# An antibody Fv against a SinR family protein

The target is a SinR family protein from Eubacteriales, possibly a single domain of it. The site spans helices, strands and loops, and mixes charged side chains with aromatic ones.

Target sequence: MKSYLISYDINRNNKNIYDLHKVIKDCSYEDTWVQCFHNLWIIKSEHDINRIYESIKDVLDANDCFLVVEITNNCDGWLETNIWDYINNTVFK

Starting Fv: VH: QVQLVQSGAEVKKPGSSVKVSCKASGYSFTGYGISWVRQAPGQGLEWIGGIITNPNLPNYNAKFQGRVTITVDKSTTTAYMELSSLRSEDTAVYFCARIGTGPEEQYMDVWGQGTTVTVSS VL: DIQMTQSPSSLSASVGDRVTITCKASQSILIFLAWYQQKPGKAPKFLIYAADKLESGVPDRFSGSGSGTDFTLTISSLQPEDFATYFCQQYDDLPLTFGQGTKLEIK

A model of the two together, with the target as the first chain:
């Protein structure tokens, strides 16, 4: 299992946002995902980064930007406590 | 079949509390959230608050902040809404409804049958 | 808070009529608008999300349109089961807010 950070810059008027959300969730292992910010997700996945990249790319327009980064539990930040608990105890577990 | 089943009608005195349950079935409970909405007699719909079931992230309408607690029990796939310091104007039908987890998904696609709460002396 | 204003508050129509209900937001809500149908003594029933996307199982005589502040729900040919109260709801920002409702009655 690997963990990934996914971030994107798309127009919120674009209805592709619903397809994008579905793709991100479908890439996750057993619904192990959290949307930390409007445009930022953390997921656990059994897929390699290239498969995640291609799945997301297929539902976005040519002008949309996105980033997928493999992450480890060496991270810190200022988030709602329940989001941090989920990241530490479910995503990285 | 996706279904939300709520606890039965309640009659309460002013100053007391009520806790309404909402049992979910037919879907992956942790893949969605639960929202709570009330409707006073002859009135429209008023959002009380909601919760993402995993992670457990409640949000409340400021009108109810300090009087409402929304929780979930993942093992029984049940959501709860507790409203304290009840007043006569809290008399309403209280609904739970399923929502998505993201900010673009806060529409209520499945509703419980409603729970009538009556607050009277 | 984003205020949602529906027009009209009520209307009478006959089976087979085309009906349009409007919903106006106090500020832009982009596309984040849902529509619900409610019959007396029942919970609301979900119809439309994202202003114009029909939920599965909703008859295609229902349609939605609009973006920004001005939205419409259209029923192209009324059926007897469509006589109900209709609510819009914005979900662009918290708190979630509903229009006051539009009661559709048989003429």
């Amino acid at each position: 299992m690997k963990s990934y950070l996914i971030s994107y810059d798309i127009n919120r008027n674009n209805k592709n946002i619903y397809d994008l959300h579905k793709v991100i969730k479908d890439c996750s292992y057993e619904d192990t995902w959290v949307q930390c910010f409007h445009n930022l997700w953390i997921i656990k996945s059994e897929h390699d980064i290239n498969r995640i990249y291609e799945s997301i790319k297929d539902v976005l327009d040519a002008n949309d930007c996105f980033l997928v980064v493999e992450i480890t539990n060496n991270c810190d930040g200022w988030l709602e406590t329940n989001i941090w608990d989920y990241i530490n105890n479910t995503v990285f577990k | 079949q996706v279904q939300l089943v709520q606890s039965g009608a309640e009659v309460k005195k002013p100053g007391s509390s009520v806790k309404v349950s909402c049992k979910a079935s037919g879907y992956s409970f942790t893949g969605y959230g639960i929202s709570w909405v009330r409707q006073a007699p002859g009135q429209g719909l008023e959002w009380i608050g909601g919760i993402i079931t995993n992670p457990n992230l409640p949000n409340y309408n400021a009108k109810f902040q300090g009087r409402v607690t929304i929780t979930v029990d993942k093992s029984t796939t049940t959501a709860y809404m507790e409203l304290s310091s009840l007043r006569s104007e809290d008399t309403a039908v209280y609904f739970c409804a399923r929502i998505g987890t993201g900010p673009e998904e806060q529409y209520m696609d499945v509703w419980g049958q409603g729970t009538t709460v009556t607050v009277s002396s | 808070d984003i205020q949602m204003t529906q027009s009209p508050s009520s209307l009478s129509a006959s089976v087979g009529d085309r009906v349009t209900i409007t919903c106006k937001a106090s500020q832009s809500i982009l596309i984040f608008l849902a529509w619900y149908q409610q019959k007396p003594g029942k919970a609301p029933k979900f119809l439309i999300y994202a202003a114009d996307k029909l939920e599965s199982g909703v008859p295609d005589r229902f349609s939605g349109s609009g973006s920004g502040t001005d939205f419409t729900l259209t029923i192209s040919s009324l059926q007897p089961e469509d006589f109900a109260t209709y609510f819009c709801q914005q979900y662009d920002d918290l708190p979630l807010t509903f229009g006051q409702g539009t009661k559709l009655e048989i003429k």

Every structure and binding outcome here is computed, not measured. Numbering runs sequentially along each chain, without an antibody scheme. Binder residues are labelled heavy or light, and all others belong to the target. Each mutant is made from, and compared with, the incumbent, the best design so far.

## The surface around target Arg12, Tyr18 and His21

Light Leu30Gln replaces a CDR-L1 leucine that rests against target Arg12 and Asn13. My read of the prediction is a probable loss in affinity. No reliable bound structure emerges, so we can only guess that a polar amide is poorly accommodated here.

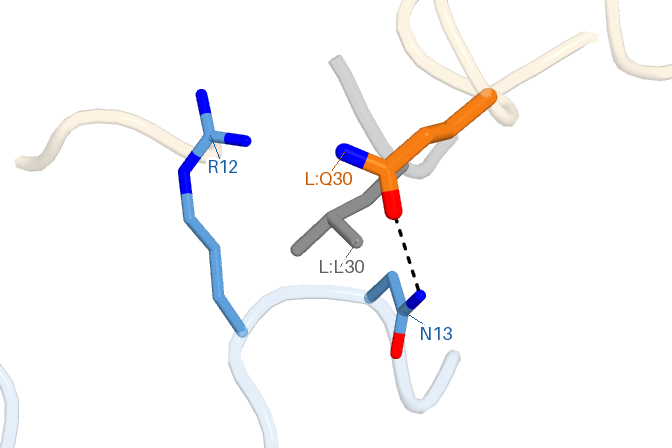
Light Leu30Gln, with the old side chain gray, the new one orange, and target Arg12 and Asn13 blue. The close-ups each come from a single predicted structure, whose polar contacts are dashed; a bond that most other predictions lack is treated as absent in the text.

Heavy Glu105Gln neutralizes a CDR-H3 residue that hydrogen-bonds to target His21 and forms a salt bridge with Lys25. The sequence containing it is predicted to bind more loosely. Its placement is uncertain, but charge is the likely issue: glutamine keeps the shape of glutamate and cannot form the salt bridge.

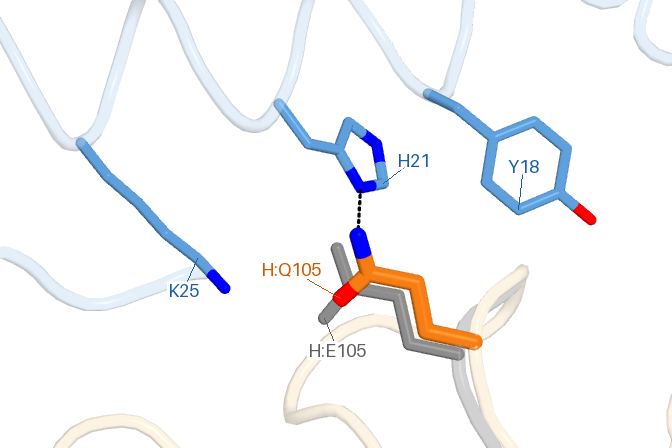
Heavy Glu105Gln with target Tyr18, His21 and Lys25.

Light Tyr91Ile removes a CDR-L3 hydrogen bond to target Tyr18. The model expects binding to hold, and the starting design stays. Isoleucine finds no lasting partner, and light Tyr49 also loses touch with Tyr18. However, heavy Tyr107 now lies against that ring and hydrogen-bonds to the residue, which may compensate.

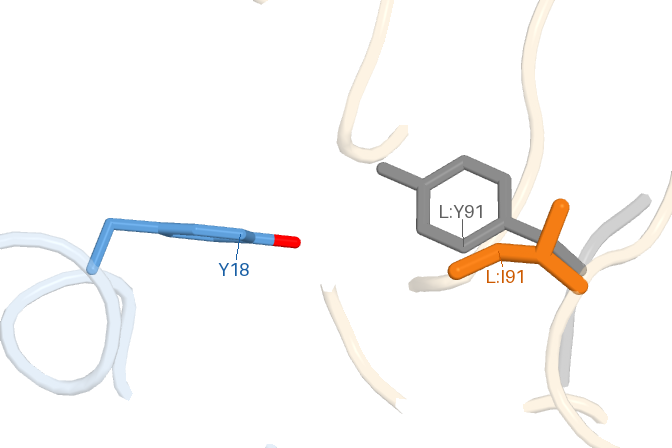
Light Tyr91Ile beside target Tyr18.

Heavy Glu104Gln alters a CDR-H3 residue that forms a salt bridge with target Arg12, a hydrogen bond to His38 and a backbone hydrogen bond to Tyr18, while nestling among Ile17, Tyr18, His21 and His38. Predicted binding strength seems far lower than for the incumbent. The complex cannot be modelled with confidence. Plausibly, the amide both forfeits the charge and puts a hydrogen-bond donor where an acceptor fits.

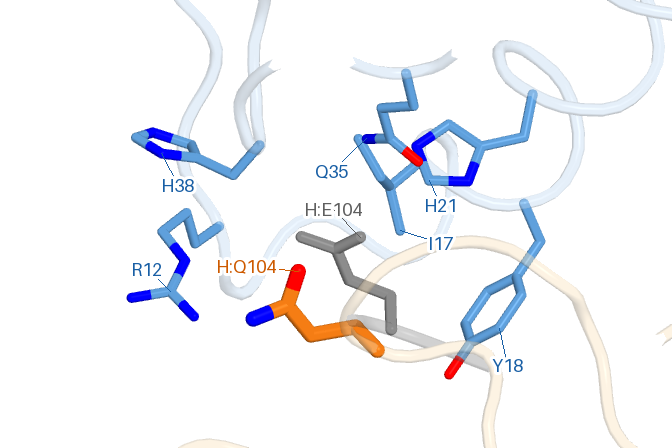
Heavy Glu104Gln among target Arg12, Ile17, Tyr18, His21, Gln35 and His38.

Heavy Glu104Asp keeps the charge in that same network but shortens the side chain by one carbon. I read this prediction as a probable drop in affinity. There is again no trustworthy structure. The milder penalty suggests that charge helps, but that the carboxylate also needs glutamate's reach.

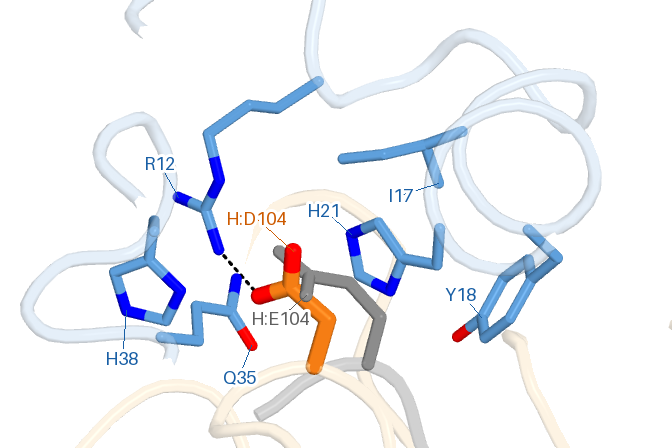
Heavy Glu104Asp among target Arg12, Ile17, Tyr18, His21, Gln35 and His38.

## The heavy chain against target Trp33 and the Asn82 helix

Heavy Pro55Thr changes a CDR-H2 proline lying against target Val34, Asn82, Ile83 and Tyr86. This sequence is predicted to bind more tightly, and it becomes the incumbent. Threonine keeps the helix contacts and adds a backbone hydrogen bond to Asn82. Elsewhere, heavy Ser28 gains a hydrogen bond to Asp31, and heavy Asn54 gains one to the Trp33 backbone. Removing proline's constraining ring may let the loop settle more favorably.

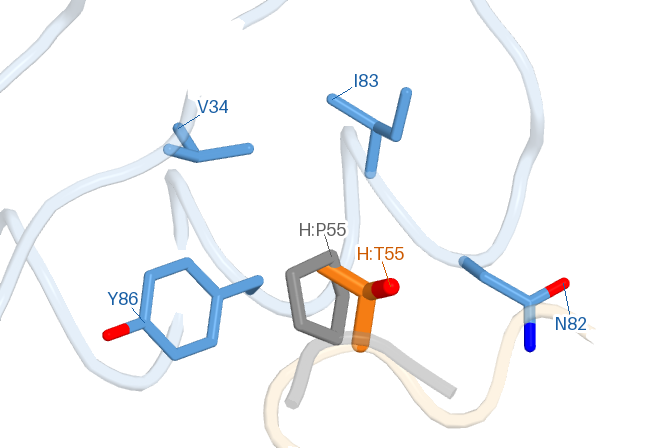
Heavy Pro55Thr with target Val34, Asn82, Ile83 and Tyr86.

Heavy Thr101Ser trims a methyl group from a CDR-H3 residue touching target Trp33. The model expects binding to rise, so this mutation is also carried forward. Serine still meets Trp33, while heavy Glu104 gives up some packing and gains a hydrogen bond to Gln35. The smaller side chain perhaps allows the loop to reseat.

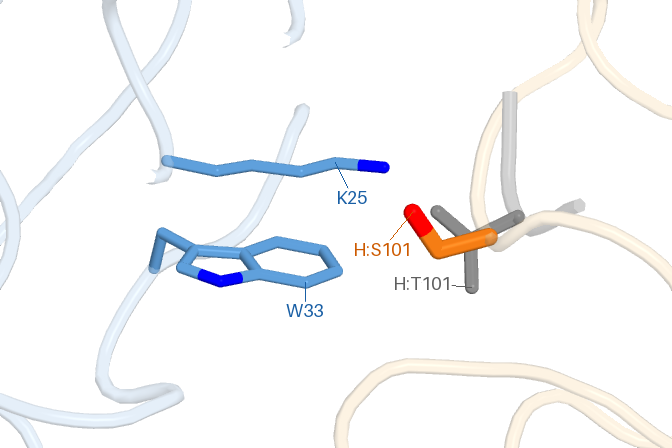
Heavy Thr101Ser with target Lys25 and Trp33.

Heavy Leu57Ile moves the branch point of a CDR-H2 side chain that contacts target Glu80, Asn82 and Ile83. Computed binding strength seems far below the incumbent's. Isoleucine reaches only Asn82, and heavy Thr55 loses its backbone hydrogen bond there. Since the two residues are isomers, shape probably matters more than hydrophobicity alone.

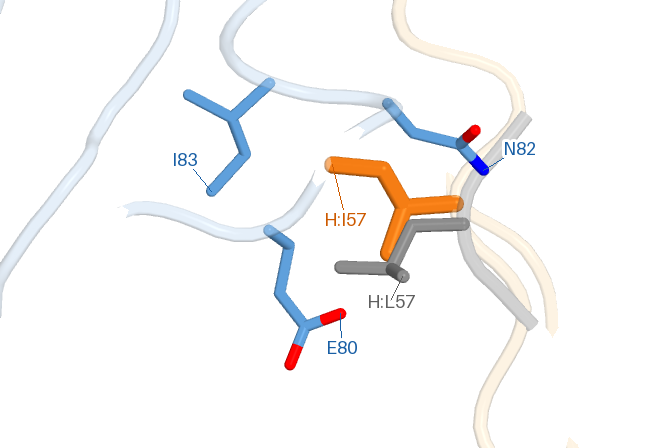
Heavy Leu57Ile with target Glu80, Asn82 and Ile83.

## The neighbors of target Tyr18

Heavy Glu104Ala removes the carboxylate from a residue now engaging target Arg12, Tyr18, His21, Gln35 and His38. My read is that modelled affinity probably falls. Only the backbone hydrogen bond to Tyr18 survives, which points to the lost side-chain network as the cause. Glutamine's larger penalty, though on an earlier incumbent, hints that a mismatched group can cost more than an absent one.

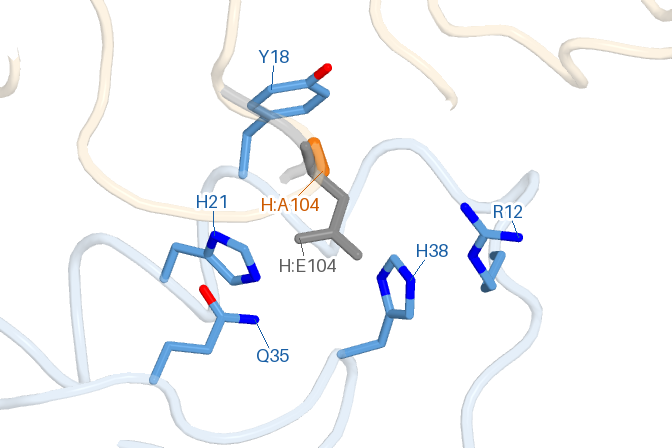
Heavy Glu104Ala with target Arg12, Tyr18, His21, Gln35 and His38.

Light Tyr91Arg puts a positive charge in place of the tyrosine hydrogen-bonded to target Tyr18. The resulting sequence is predicted to bind far more loosely, with no dependable bound arrangement. Isoleucine is tolerated here, so losing tyrosine is an unlikely explanation. Arginine may instead be unwelcome near a surface bearing Arg12 and Lys15.

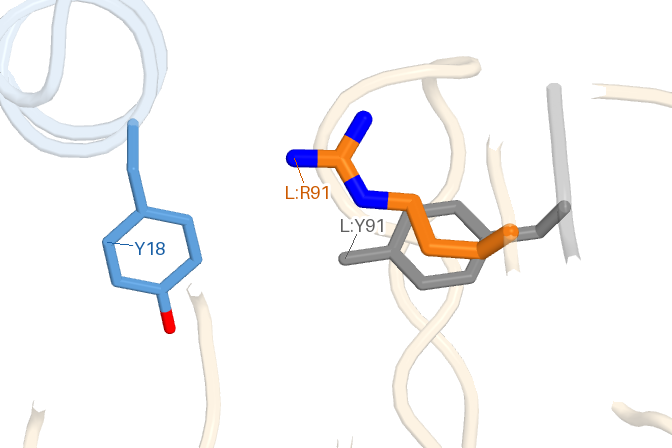
Light Tyr91Arg beside target Tyr18.

## CDR-H2 and the light-chain loops

Heavy Thr55His brings a ring to a position that touches target Tyr86 and makes a backbone hydrogen bond to Asn82. The model expects binding to fall. Histidine lies against Trp33, Val34 and Tyr86, but the hydrogen bond disappears, as does the contact between heavy Leu57 and Asn82. The ring appears to draw the loop away from that part of the helix.

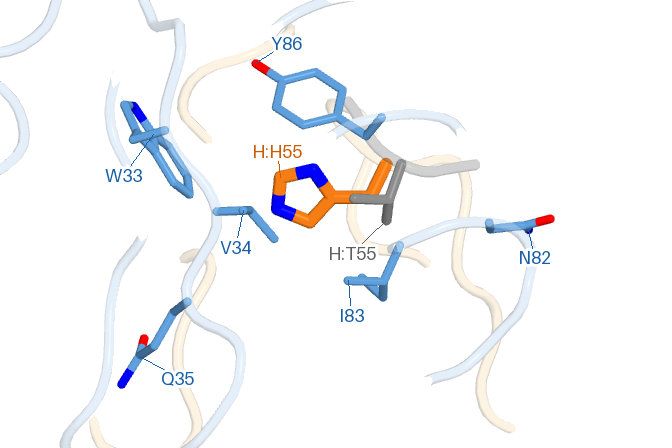
Heavy Thr55His with target Trp33, Val34, Gln35, Asn82, Ile83 and Tyr86.

Heavy Asn54Trp enlarges a residue that hydrogen-bonds to the backbone of target Trp33 and leans on Tyr86. Predicted binding seems much weaker than the incumbent's. Tryptophan meets Val34, Gln35 and Ile83 instead, and heavy Glu104 loses its hydrogen bond to His38. The bulk probably shifts the binder, and the new packing does not repay the lost polar bonds.

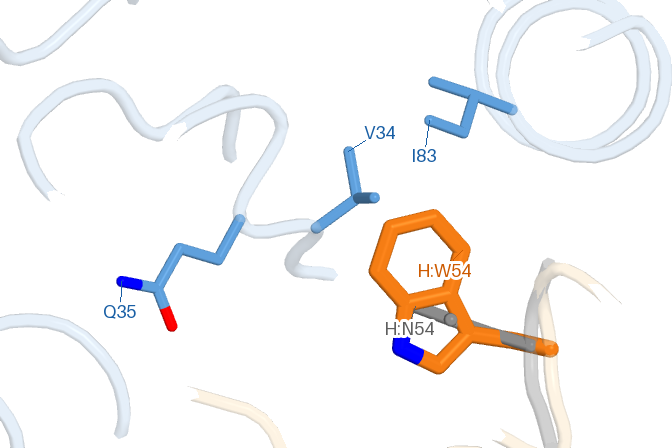
Heavy Asn54Trp with target Val34, Gln35 and Ile83, the old binder superimposed on the new pose.

Light Ala50Glu adds length and charge to a CDR-L2 residue sitting against target Tyr18. My read of the prediction is a probable large loss in affinity. No convincing complex is available to explain it. Although target Lys15 is nearby, a carboxylate may be crowded and shielded from water beside the tyrosine ring.

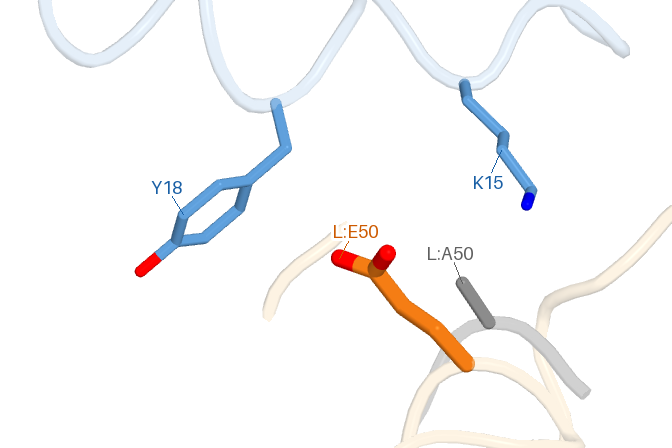
Light Ala50Glu with target Lys15 and Tyr18.

Heavy Thr55Ile makes the residue facing target Asn82 and Tyr86 nonpolar. This sequence is predicted to bind about as tightly, and threonine stays. Isoleucine retains the backbone hydrogen bond and contacts Asn82, Ile83 and Tyr86. The hydroxyl thus looks dispensable, and what suits this position may be the compact, beta-branched shape both residues share.

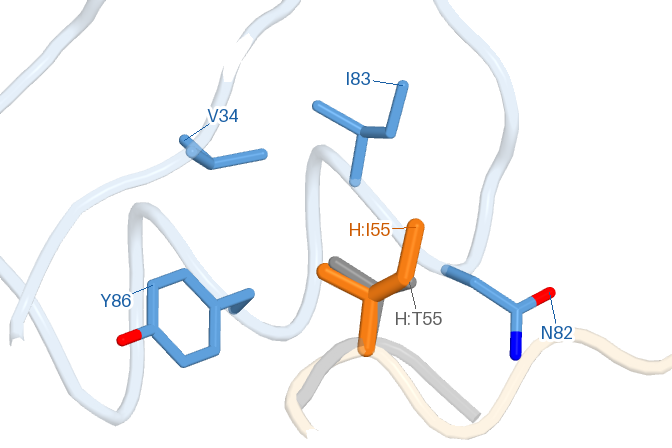
Heavy Thr55Ile with target Val34, Asn82, Ile83 and Tyr86.

Light Leu30Gly deletes the side chain resting on target Arg12 and Asn13. The model expects binding to hold, and leucine is kept. Glycine only grazes Asn13, but light Ile31 gains a backbone hydrogen bond to it. The earlier glutamine penalty therefore probably reflects what glutamine introduces more than the missing leucine.

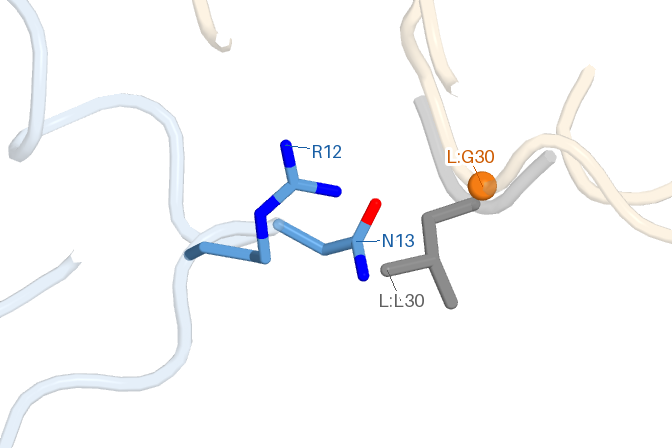
Light Leu30Gly with target Arg12 and Asn13.

## CDR-H3 and CDR-H1

Heavy Tyr107Lys replaces a CDR-H3 ring that merely brushes target Tyr18. Computed binding strength seems level with the incumbent's, and the mutation is not adopted. Lysine makes equally faint contact, which suggests that this position contributes little while light Tyr91 is present.

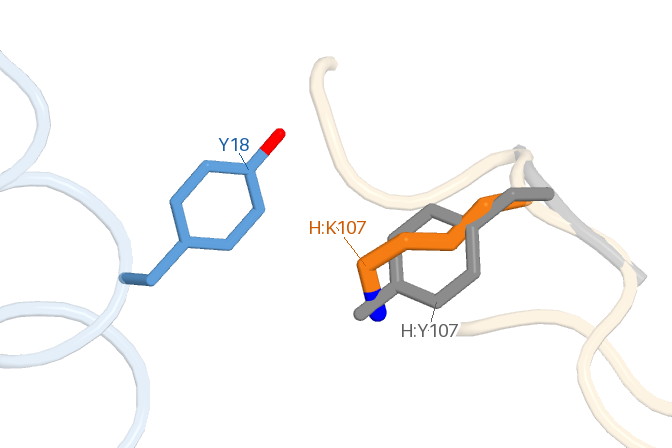
Heavy Tyr107Lys beside target Tyr18.

Heavy Ser28Arg changes a CDR-H1 serine hydrogen-bonded to target Asp31. My read is probably no real difference in predicted affinity, so serine remains. Arginine lies against Asp31 and forms a salt bridge with it. The cost of desolvating and ordering a long, charged side chain may cancel that benefit.

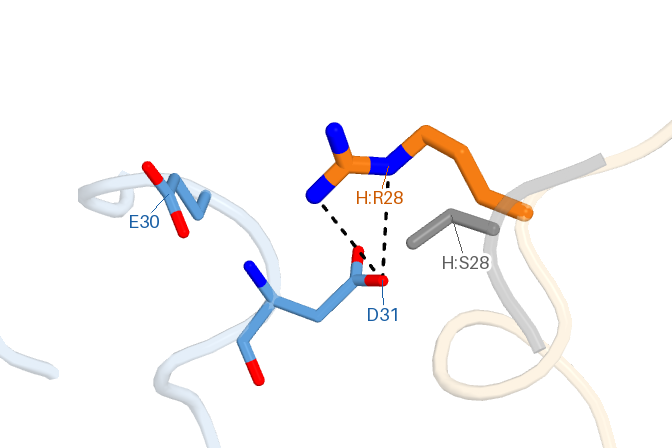
Heavy Ser28Arg with target Glu30 and Asp31.

Heavy Pro103Phe replaces a CDR-H3 proline that touches target His38. The sequence containing it is predicted to bind more tightly and becomes the incumbent. Phenylalanine extends along Gln35, Cys36, Phe37 and His38, with a backbone hydrogen bond to Gln35. Heavy Thr30 and heavy Asn54 gain contacts with Asp31, although heavy Thr55 loses its bond to Asn82 and heavy Ser101 its packing against Trp33. Broader coverage of the strand likely outweighs those losses.

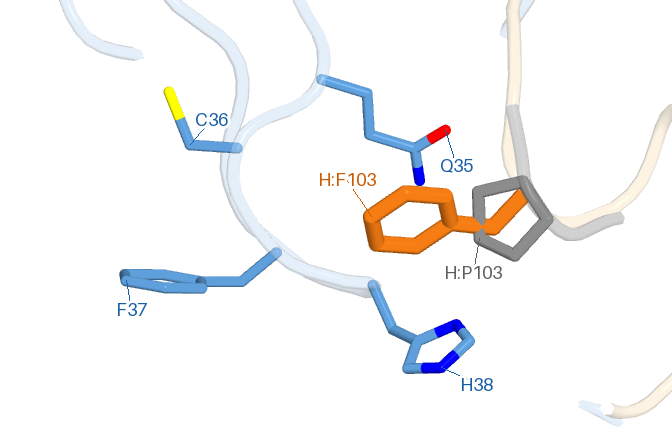
Heavy Pro103Phe with target Gln35, Cys36, Phe37 and His38.

## The whole interface

The best design carries heavy Pro55Thr + Thr101Ser + Pro103Phe and is predicted to bind far better than the starting Fv.

Final Fv: VH: QVQLVQSGAEVKKPGSSVKVSCKASGYSFTGYGISWVRQAPGQGLEWIGGIITNTNLPNYNAKFQGRVTITVDKSTTTAYMELSSLRSEDTAVYFCARIGSGFEEQYMDVWGQGTTVTVSS VL: DIQMTQSPSSLSASVGDRVTITCKASQSILIFLAWYQQKPGKAPKFLIYAADKLESGVPDRFSGSGSGTDFTLTISSLQPEDFATYFCQQYDDLPLTFGQGTKLEIK

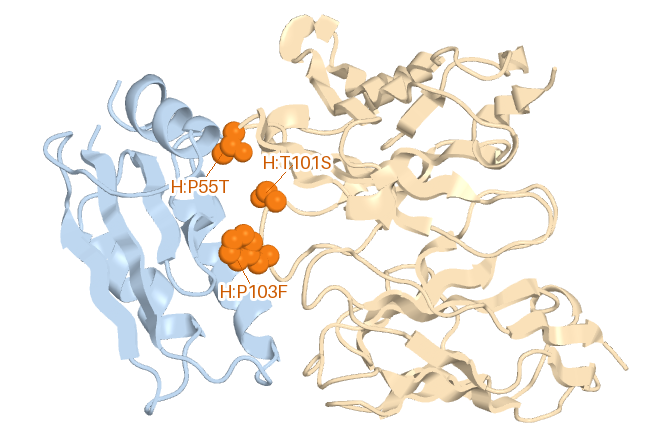
The final complex, with the target pale blue, the binder pale orange and the side chains that differ from the start as orange spheres.

The predictions favor an acidic CDR-H3, with glutamate at heavy 104 reaching target Arg12, Gln35 and His38, and glutamate at heavy 105 pairing with Lys25. Beside these, they favor phenylalanine at heavy 103 to cover the strand, and a small serine at heavy 101, which hydrogen-bonds to Lys25 and Trp33 in the final model.

In CDR-H2 they favor a close fit: asparagine at heavy 54 to bond with the target backbone, threonine or isoleucine at heavy 55, and leucine at heavy 57 against Glu80, Asn82 and Ile83. On the light chain, alanine at 50 suits target Tyr18. Light Asp52 and light Asp92 pair with Lys15 and Arg12 respectively, though their contribution is untested. Heavy 28 and heavy 107 tolerate the substitutions tried without benefit.

The predictions advise against neutralizing either heavy-chain glutamate, shortening heavy 104, placing bulky rings at heavy 54 or 55, or moving the branch at heavy 57. On the light chain, they disfavor glutamine at 30 and the long, charged side chains tried beside target Tyr18, glutamate at 50 and arginine at 91.